Mutating a nanobody against a Selenomonadales cytotoxin

The surface covered by the binder lay on a cytotoxin from Selenomonadales and took in helical segments, a strand near the N terminus and a mixture of hydrophobic and charged side chains. The binder was a nanobody (VHH) of 125 residues. None of these binders was made or assayed, so every structure and binding effect here is a prediction.

Target sequence: MPKISRSDKFIKELRKLVGKGVLTIEQVEKFLRLIEENPRHPSLRIKKIQGTADIFEASVNMSVRVSFQYIKPDTVYLRNIGEHDMTLKRP

Starting nanobody: QVQLVESGGGSVQAGGSLRLSCVASGDNIFYRLMGWFRQAPGKEREGVAALRPLSDRTYYADSVKGRFTVSLDNAKNTVYLQMNSLKPEDTALYYCAAGRPGAKSALLTEEYAYWGQGTQVTVSA

The predicted pose of the binder on its target:
């Protein structure tokens, strides 16, 4: 199972989204569990972000996306979380 | 697999303070319910304090409210328990614990999957 780490910015963004009501803690917990236990699950909709060498995007819910990197040997580094358009602008 | 190692226990006189630390390894704790529990000889393990890092919510047993503070340092993957105004009845083995997926009741032992070995706190009169 991968190790999961994250930027300080990711945490601040996550709390803001929860405060806005567009994201629930339960959705984030499910997302992180899938990343750990079943990262190929189709609901994650993982794809590489165009214009980057190694940054990927996954879906938390219908409107919220996470940008992340794979860091060898075994880490998923969570960079940003935001509503769909924001993660594409700042991956 | 989360491994938890507590430290900071010791002996102190009533009215004193201690700060316990719990260093996590093997995984990040920023998305897990984190709790402090204690067990005195002949008693059941009881929840003392807990924190949900994702929401910044904290939870305290009534017996420690206003005296104990739980906090998290994400950069160090460490949870703390600041214990002030200690009383002899606070004497116990203190455990750090990490919640199971979907944990709901922050102070119930059944909600926690990973446990440290414990650190002893002794408060003399």
């Amino acid at each position: 199972m991968p190790k999961i780490s994250r930027s300080d910015k990711f945490i601040k963004e996550l709390r803001k989204l929860v405060g806005k009501g567009v994201l629930t803690i339960e959705q984030v917990e499910k997302f992180l569990r899938l990343i750990e236990e079943n990262p190929r699950h189709p609901s994650l909709r993982i794809k590489k972000i165009q214009g980057t060498a190694d940054i990927f995007e996954a879906s938390v819910n219908m409107s919220v996306r996470v940008s992340f990197q794979y860091i060898k040997p075994d880490t998923v580094y969570l960079r940003n979380i935001g509503e769909h358009d924001m993660t594409l602008k700042r991956p | 697999q989360v491994q938890l190692v507590e430290s900071g226990g010791g002996s102190v006189q009533a009215g004193g303070s201690l700060r316990l630390s719990c260093v996590a390894s093997g995984d990040n704790i920023f998305y897990r319910l984190m709790g402090w529990f204690r067990q005195a000889p002949g008693k059941e393990r009881e929840g003392v304090a807990a924190l949900r890092p994702l929401s910044d919510r904290t939870y305290y047993a009534d017996s420690v409210k206003g005296r104990f503070t739980v906090s998290l340092d994400n950069a160090k993957n460490t949870v703390y328990l600041q214990m002030n105004s200690l009383k002899p009845e606070d004497t116990a083995l203190y455990y750090c614990a990490a919640g199971r997926p979907g944990a709901k009741s922050a102070l119930l032992t059944e909600e926690y999957a990973y446990w440290g070995q414990g650190t002893q706190v002794t408060v003399s009169a």

Residues were numbered sequentially along each chain, without an antibody numbering scheme. Every mutation was in the nanobody, and each trial was built on and compared with the baseline, the best design up to that point. The starting nanobody, which could not be placed reliably on the target, was the first baseline.

Trial 1 made K104N in CDR3, where Lys104 had no assignable contacts. The predicted stability of the complex was essentially unchanged. The placement remained uncertain, so the loss of this positive charge could not be interpreted, and Lys104 stayed.

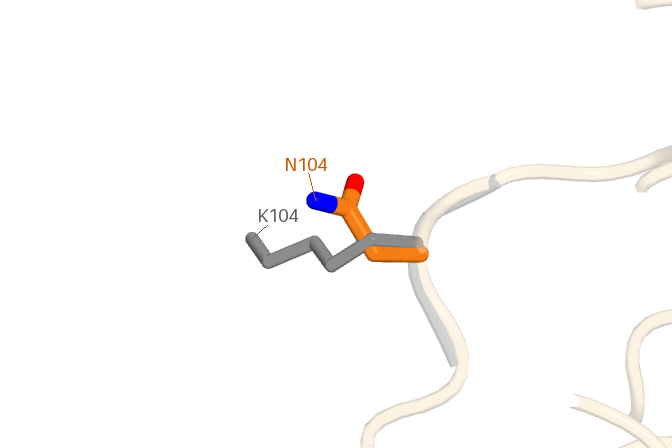
The K104N site, with no target residue near enough to draw; in the close-ups the old side chain is gray, the new one orange and target residues blue. In every panel, a dashed line is a polar contact in that particular model; a bond that most other predictions lack is treated as absent in the text.

Trial 2 tested F30H in CDR1, where the partners of Phe30 were likewise unknown. This variant underperformed in silico and was dropped. Histidine offered a smaller, more polar ring, but with neither design docked convincingly, no contact could explain the difference.

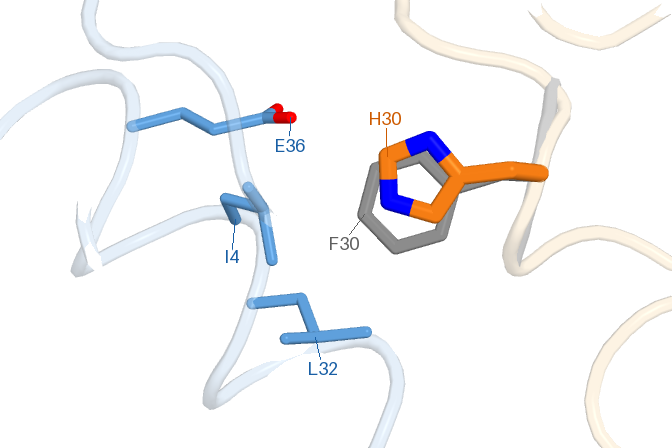
F30H, shown with target residues Ile4, Leu32 and Glu36.

Trial 3 combined G26L and D27N in CDR1, at positions with no established contacts. Together they were predicted to stabilize the complex, and the variant became the baseline. It had a credible binding mode, in which Asn27 grazed the target's Met1 and Glu36 while Leu26 made no lasting contact. Removing a negative charge near Glu36 may have helped, as may replacing a flexible glycine, but the two effects were not separated.

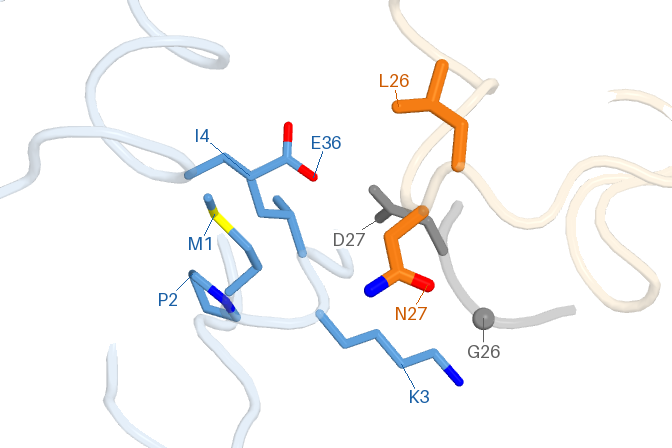
G26L and D27N beside the target's Met1, Pro2, Lys3, Ile4 and Glu36.

Trial 4 paired F30L with G102S in CDR3. Phe30 had rested against the target's Ile4, Arg6 and Leu32, and Gly102 had brushed its Glu26 and Glu29. The pair was predicted to destabilize the complex and was discarded. No dependable placement remained. Leucine may have filled the space less well than a flat ring, or serine may have disturbed the CDR3 backbone.

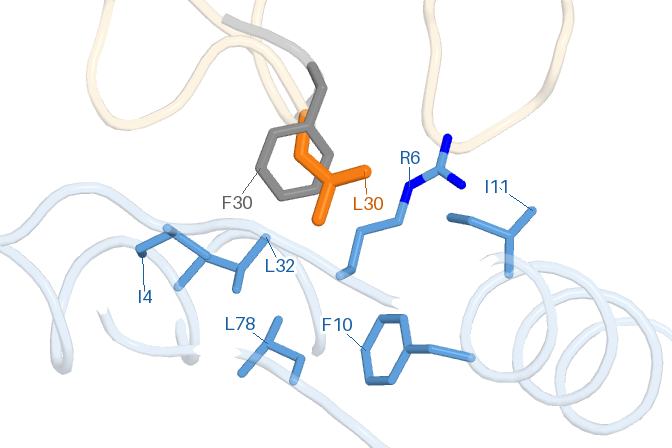
F30L among target residues including Ile4, Arg6, Ile11 and Leu32.

Trial 5 made Y31D and R32Q in CDR1. Tyr31 had lain against the target's Glu29, Leu32 and Arg33 and hydrogen-bonded to its Glu36. The binder's Arg32 had formed a salt bridge with that same glutamate, although it also sat near the like charge of Arg33. The variant underperformed by a wide margin in silico and was rejected. Its binding mode could no longer be defined. Removing a ring and a positive charge while adding an acid probably suited this glutamate-bearing helix poorly.

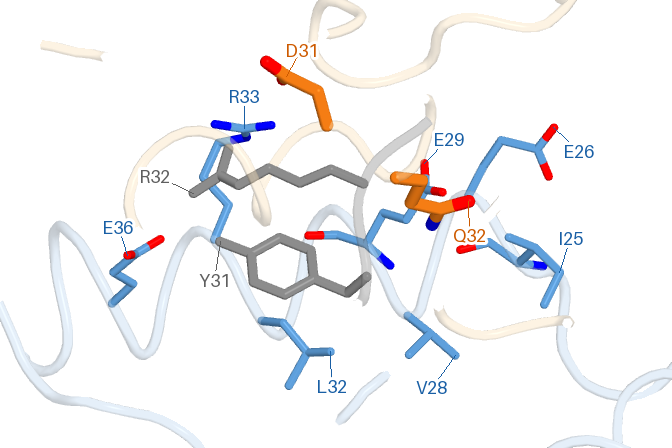
Y31D and R32Q, with the target's Glu29, Leu32, Arg33 and Glu36.

Trial 6 tried F30M with G102F, again replacing the ring that met the target's Ile4, Arg6 and Leu32 and the glycine that skimmed Glu26 and Glu29. The result was a predicted destabilization, and the baseline stood. The docking again became uncertain. As in trial 4, the cost could have come from losing the ring, from giving position 102 a side chain, or from both.

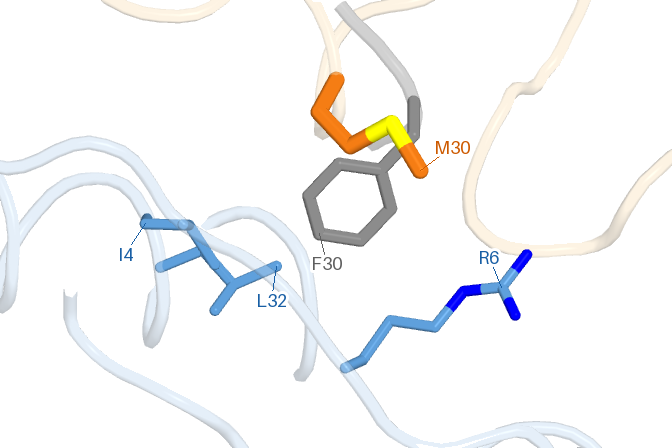
F30M next to target residues Ile4, Arg6 and Leu32.

Trial 7 made F30Y alone, adding a hydroxyl to the ring that contacted the target's Ile4, Arg6 and Leu32. In silico it underperformed, and it was not kept. Tyr30 instead met the target's Ile11 and hydrogen-bonded to Arg15. The binder's Leu54 picked up the target's Leu14 but lost its backbone hydrogen bond to Arg15, and the binder's Asn28 lost a bond to the backbone of the target's Pro2. In this setting the new interactions apparently did not repay those given up.

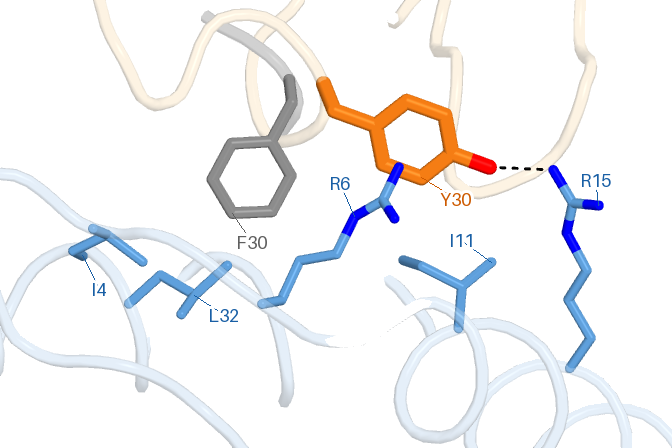
F30Y with the target's Ile4, Arg6, Ile11, Arg15 and Leu32.

Trial 8 brought together Y31N, R32K and the CDR3 mutation A106G. Tyr31 and Arg32 had both engaged the target's Glu36, with the tyrosine also covering Glu29, Leu32 and Arg33, whereas Ala106 had no consistent partner. The set was predicted to destabilize the complex and was set aside. No trustworthy binding mode emerged. Keeping a positive charge at position 32 was evidently not enough in this combination, perhaps because asparagine could not replace the broad surface of Tyr31.

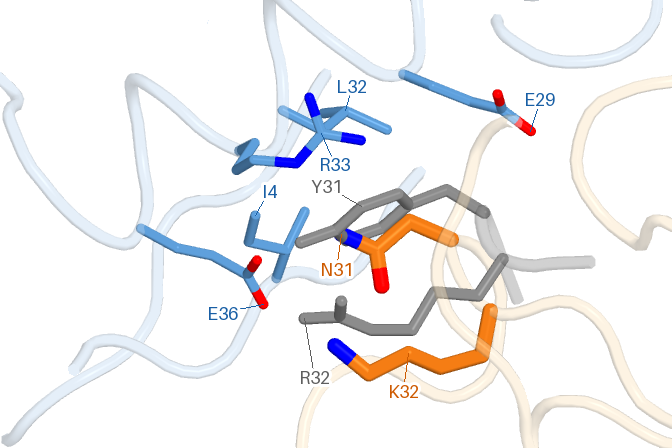
Y31N and R32K near target residues Glu29, Leu32, Arg33 and Glu36.

Trial 9 made L54V in CDR2. The side chain of Leu54 had touched the target's Ile25 and Val28, and its backbone had hydrogen-bonded to Arg15. The variant underperformed in silico, so leucine was retained. Val54 reached only Val28, and the backbone bond to Arg15 passed to the binder's Ser55. The binder's Asn27 settled against the target's Met1 and Glu36, but Arg32 lost its salt bridge and Pro101 lost contact with the target's Arg33. Valine was probably too short to span this hydrophobic patch without displacing the other loops.

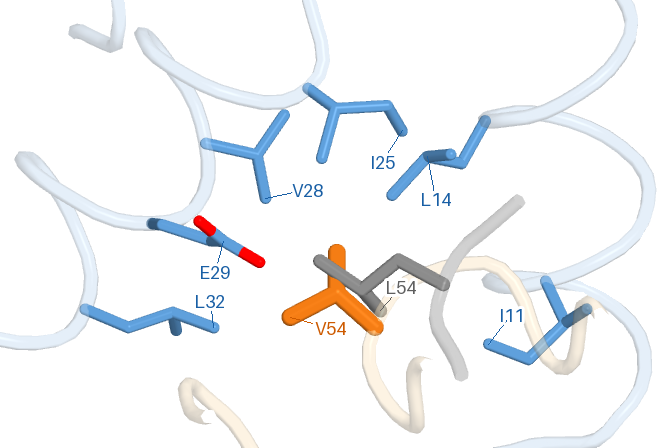
L54V, shown with the target's Leu14, Ile25 and Val28.

Trial 10 combined F30Y and Y31L with S55A in CDR2. On the target, Phe30 had contacted Ile4, Arg6 and Leu32, Tyr31 had contacted Glu29, Leu32, Arg33 and Glu36, and Ser55 had touched Ile25. This combination outperformed the baseline in silico and replaced it.

The nanobody sat differently on the target. Tyr30 lay against Ile11 and Arg15 and hydrogen-bonded to the arginine, while Leu31 nestled among Arg6, Phe10, Ile11 and Leu32. Ala55 had no persistent contact. The binder's Leu26 now met the target's Lys3, and Asn27 formed hydrogen bonds with Arg6 involving both backbones, although Asn28 gave up its bonds to the target's Pro2 and Glu36. Since F30Y alone had been unfavorable, its context seemed to matter. Leu31 may have filled the hydrophobic space that the ring at position 30 vacated, though a contribution from S55A could not be excluded.

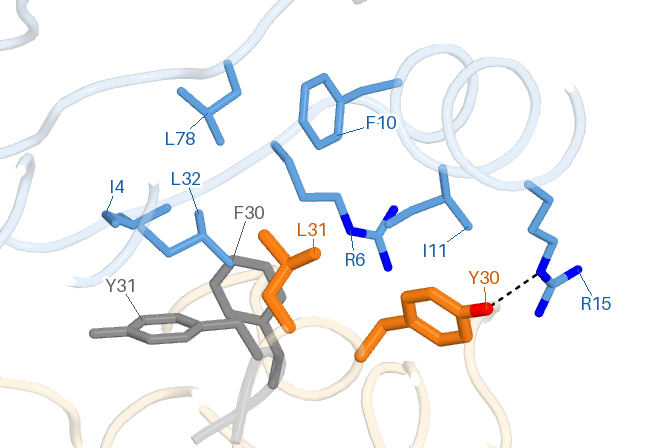
F30Y and Y31L among the target's Arg6, Phe10, Ile11, Arg15 and Leu32.

Trial 11 made P101M in CDR3, where Pro101 had leaned on the target's Leu32 and Arg33 and hydrogen-bonded to Arg33 through its backbone. The mutation was predicted to stabilize the complex and was carried forward. Met101 contacted the target's Ile4, Leu32 and Glu36, with a backbone hydrogen bond to Glu36. The binder's Asn27 traded one of its bonds to Arg6 for a bond to Ser5. The longer side chain probably helped by reaching from the helix across to Ile4, and methionine also supplied a backbone NH, which proline lacks.

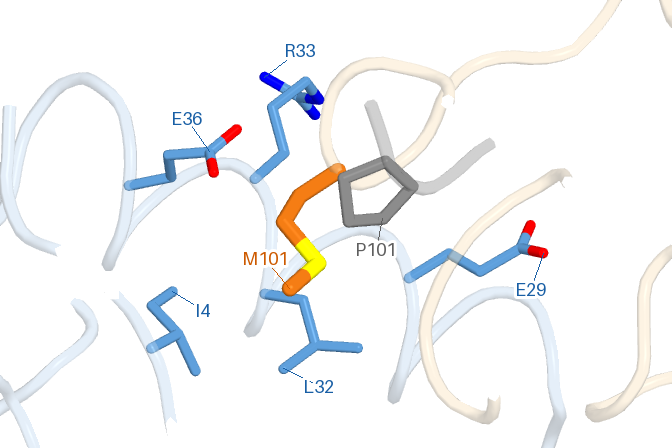
P101M with target residues Ile4, Leu32, Arg33 and Glu36.

Trial 12 introduced N28K and R32E in CDR1. Asn28 had hydrogen-bonded to the backbone of the target's Ile4, and Arg32 had paired with Glu36. A large destabilization was predicted, and neither mutation was kept. The variant had no well-defined position on the target. Turning a salt bridge into an encounter between acids was a likely cause, although Lys28 may also have fitted poorly along the strand.

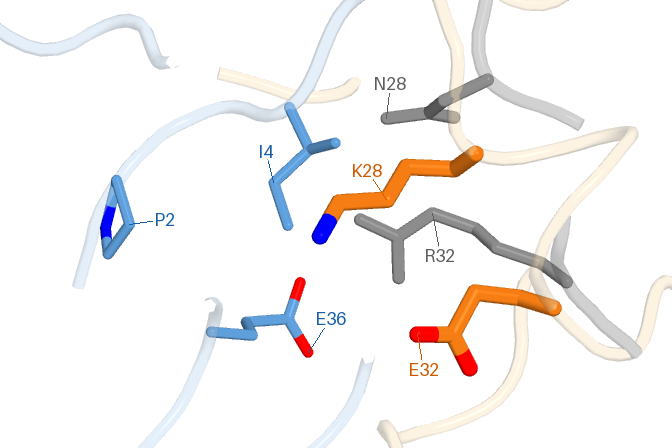
N28K and R32E beside the target's Pro2, Ile4 and Glu36.

Trial 13 made N28D and Y30K, replacing the asparagine bonded to the backbone of the target's Ile4 and the tyrosine that engaged Ile11 and Arg15. The variant badly underperformed in silico and was discarded. Asp28 touched Ile4 without the hydrogen bond, and Lys30 kept only Ile11. The binder's Pro53 gained a backbone bond to Arg15, but Leu26 left Lys3 and Asn27 lost its bonds to Ser5 and the Arg6 backbone. Aspartate's side chain cannot donate a hydrogen bond as asparagine's can, and lysine brought a positive charge near Arg15, so either could have loosened CDR1.

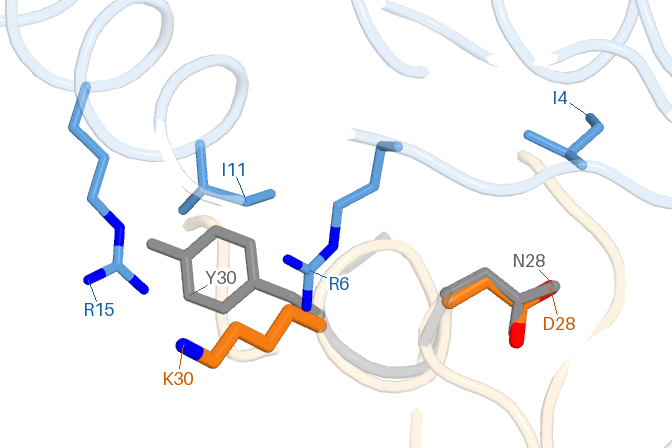
N28D and Y30K, shown with target residues Ile4, Arg6, Ile11 and Arg15.

Trial 14 tested Y30W, enlarging the ring that lay against the target's Ile11 and Arg15. It was predicted to destabilize the complex, and Tyr30 stayed. The nanobody moved, with Trp30 contacting Ile4 and Arg6 and hydrogen-bonding to the Ile4 backbone. The binder's Asn28 gained interactions with the target's Pro2, Lys3 and Glu36, while Leu26 lost Lys3 and Asn27 lost bonds to Ser5 and Arg6. The bulkier ring seemed to pull CDR1 back toward its earlier, less favorable arrangement.

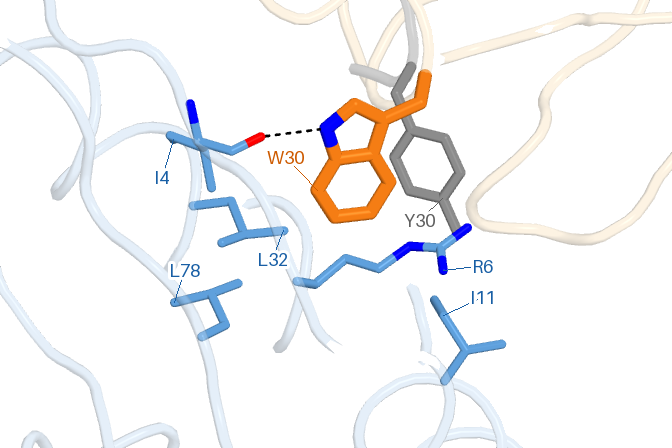
Y30W with the target's Ile4, Arg6, Ile11 and Leu32.

Trial 15 combined R32P with R52N and L54D in CDR2. Arg32 and Arg52 had formed salt bridges with the target's Glu36 and Glu29, respectively, and Leu54 had covered Leu14 and Ile25. In silico the variant underperformed severely, leaving the baseline in place. It could not be docked with any certainty. The set removed both arginines and put a charge at a hydrophobic patch, and the share of each mutation remained unknown.

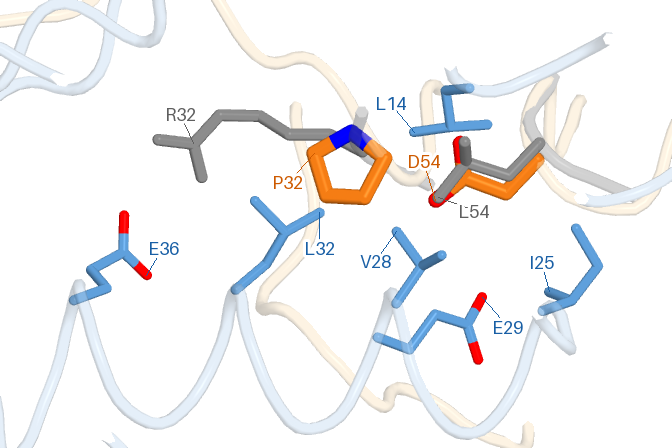
R32P and L54D near target residues Leu14, Ile25, Glu29 and Glu36.

Trial 16 made L33P in CDR1, where the binder's Leu33 had no regular contact with the target. The variant outperformed the baseline in silico and took its place. Pro33 stayed out of the interface too, while Met101 gained contact with the target's Arg33 and Leu31 lost contact with Ile11. These small changes did not clearly explain the gain. Proline may have acted indirectly by restricting the end of the loop.

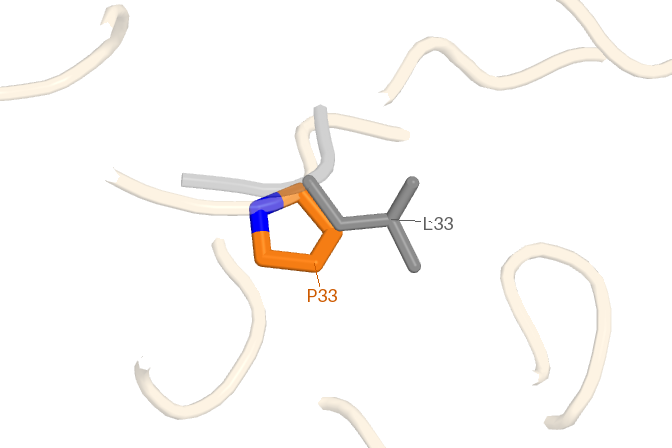
The L33P site, with no target residue close enough to be drawn.

Trial 17 made L31F, at a leucine that contacted the target's Arg6 and Leu32. The complex was predicted to be about as stable as before, so Leu31 was retained. Phe31 kept those partners and added Phe10 and Ile11. In CDR3, Gly102 gained a backbone bond to the target's Arg33 and Lys104 met Glu29, but Met101 lost its packing against Arg33 and Asn28 its packing against Ile4. The gains and losses appeared to cancel.

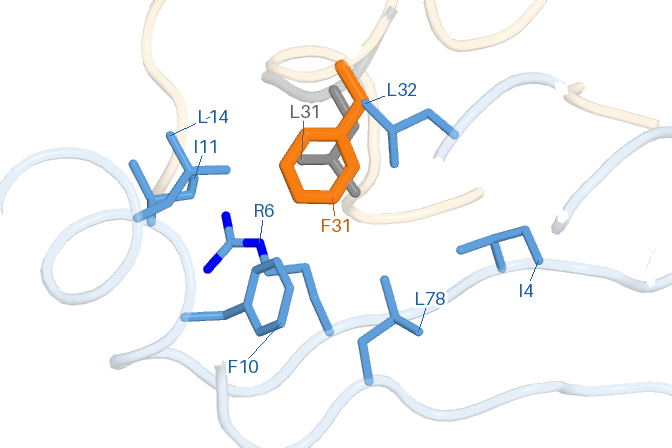
L31F among target residues including Arg6, Phe10, Ile11 and Leu32.

The best design overall came from trial 16 and carried G26L, D27N, F30Y, Y31L, L33P, S55A and P101M. It far outperformed the starting nanobody in silico, and its interface was predicted with confidence.

Final nanobody: QVQLVESGGGSVQAGGSLRLSCVASLNNIYLRPMGWFRQAPGKEREGVAALRPLADRTYYADSVKGRFTVSLDNAKNTVYLQMNSLKPEDTALYYCAAGRMGAKSALLTEEYAYWGQGTQVTVSA

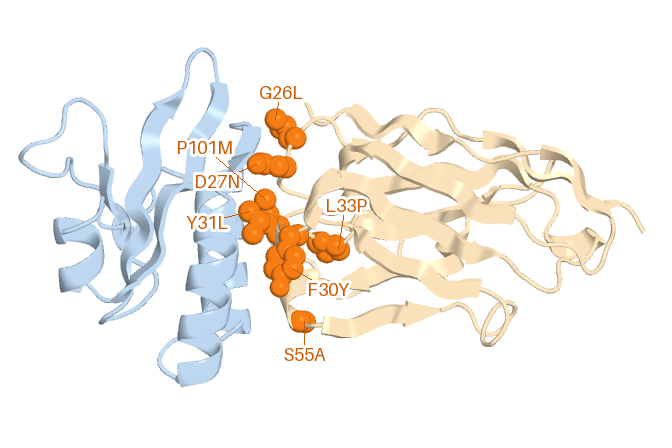
The whole final complex, with the target pale blue, the binder pale orange and side chains that differ from the start as orange spheres.

For this target, the predictions favored a CDR1 running along the N-terminal strand. Leu26 lay against the target's Lys3, and neutral asparagines at 27 and 28 hydrogen-bonded to the backbone at Arg6 and Ile4, with the framework's Asn74 also bonding to Arg6. Proline was preferred to leucine at 33, outside the interface.

The hydrophobic contacts favored tyrosine at 30 against the target's Ile11 and Arg15, in company with leucine or phenylalanine at 31 against Arg6 and Leu32. They also favored a full-length leucine at 54 over Leu14, Ile25 and Val28, and methionine at 101 spanning Ile4, Leu32, Arg33 and Glu36. Arginines at 32 and 52 matched the target's Glu36 and Glu29, although neither was mutated alone.

The predictions argued against tryptophan at 30, tyrosine there without its accompanying mutations, and shortening Leu54. The largest predicted losses came from combinations that placed an acid at 28, 31, 32 or 54 while also removing Arg32 or Tyr30.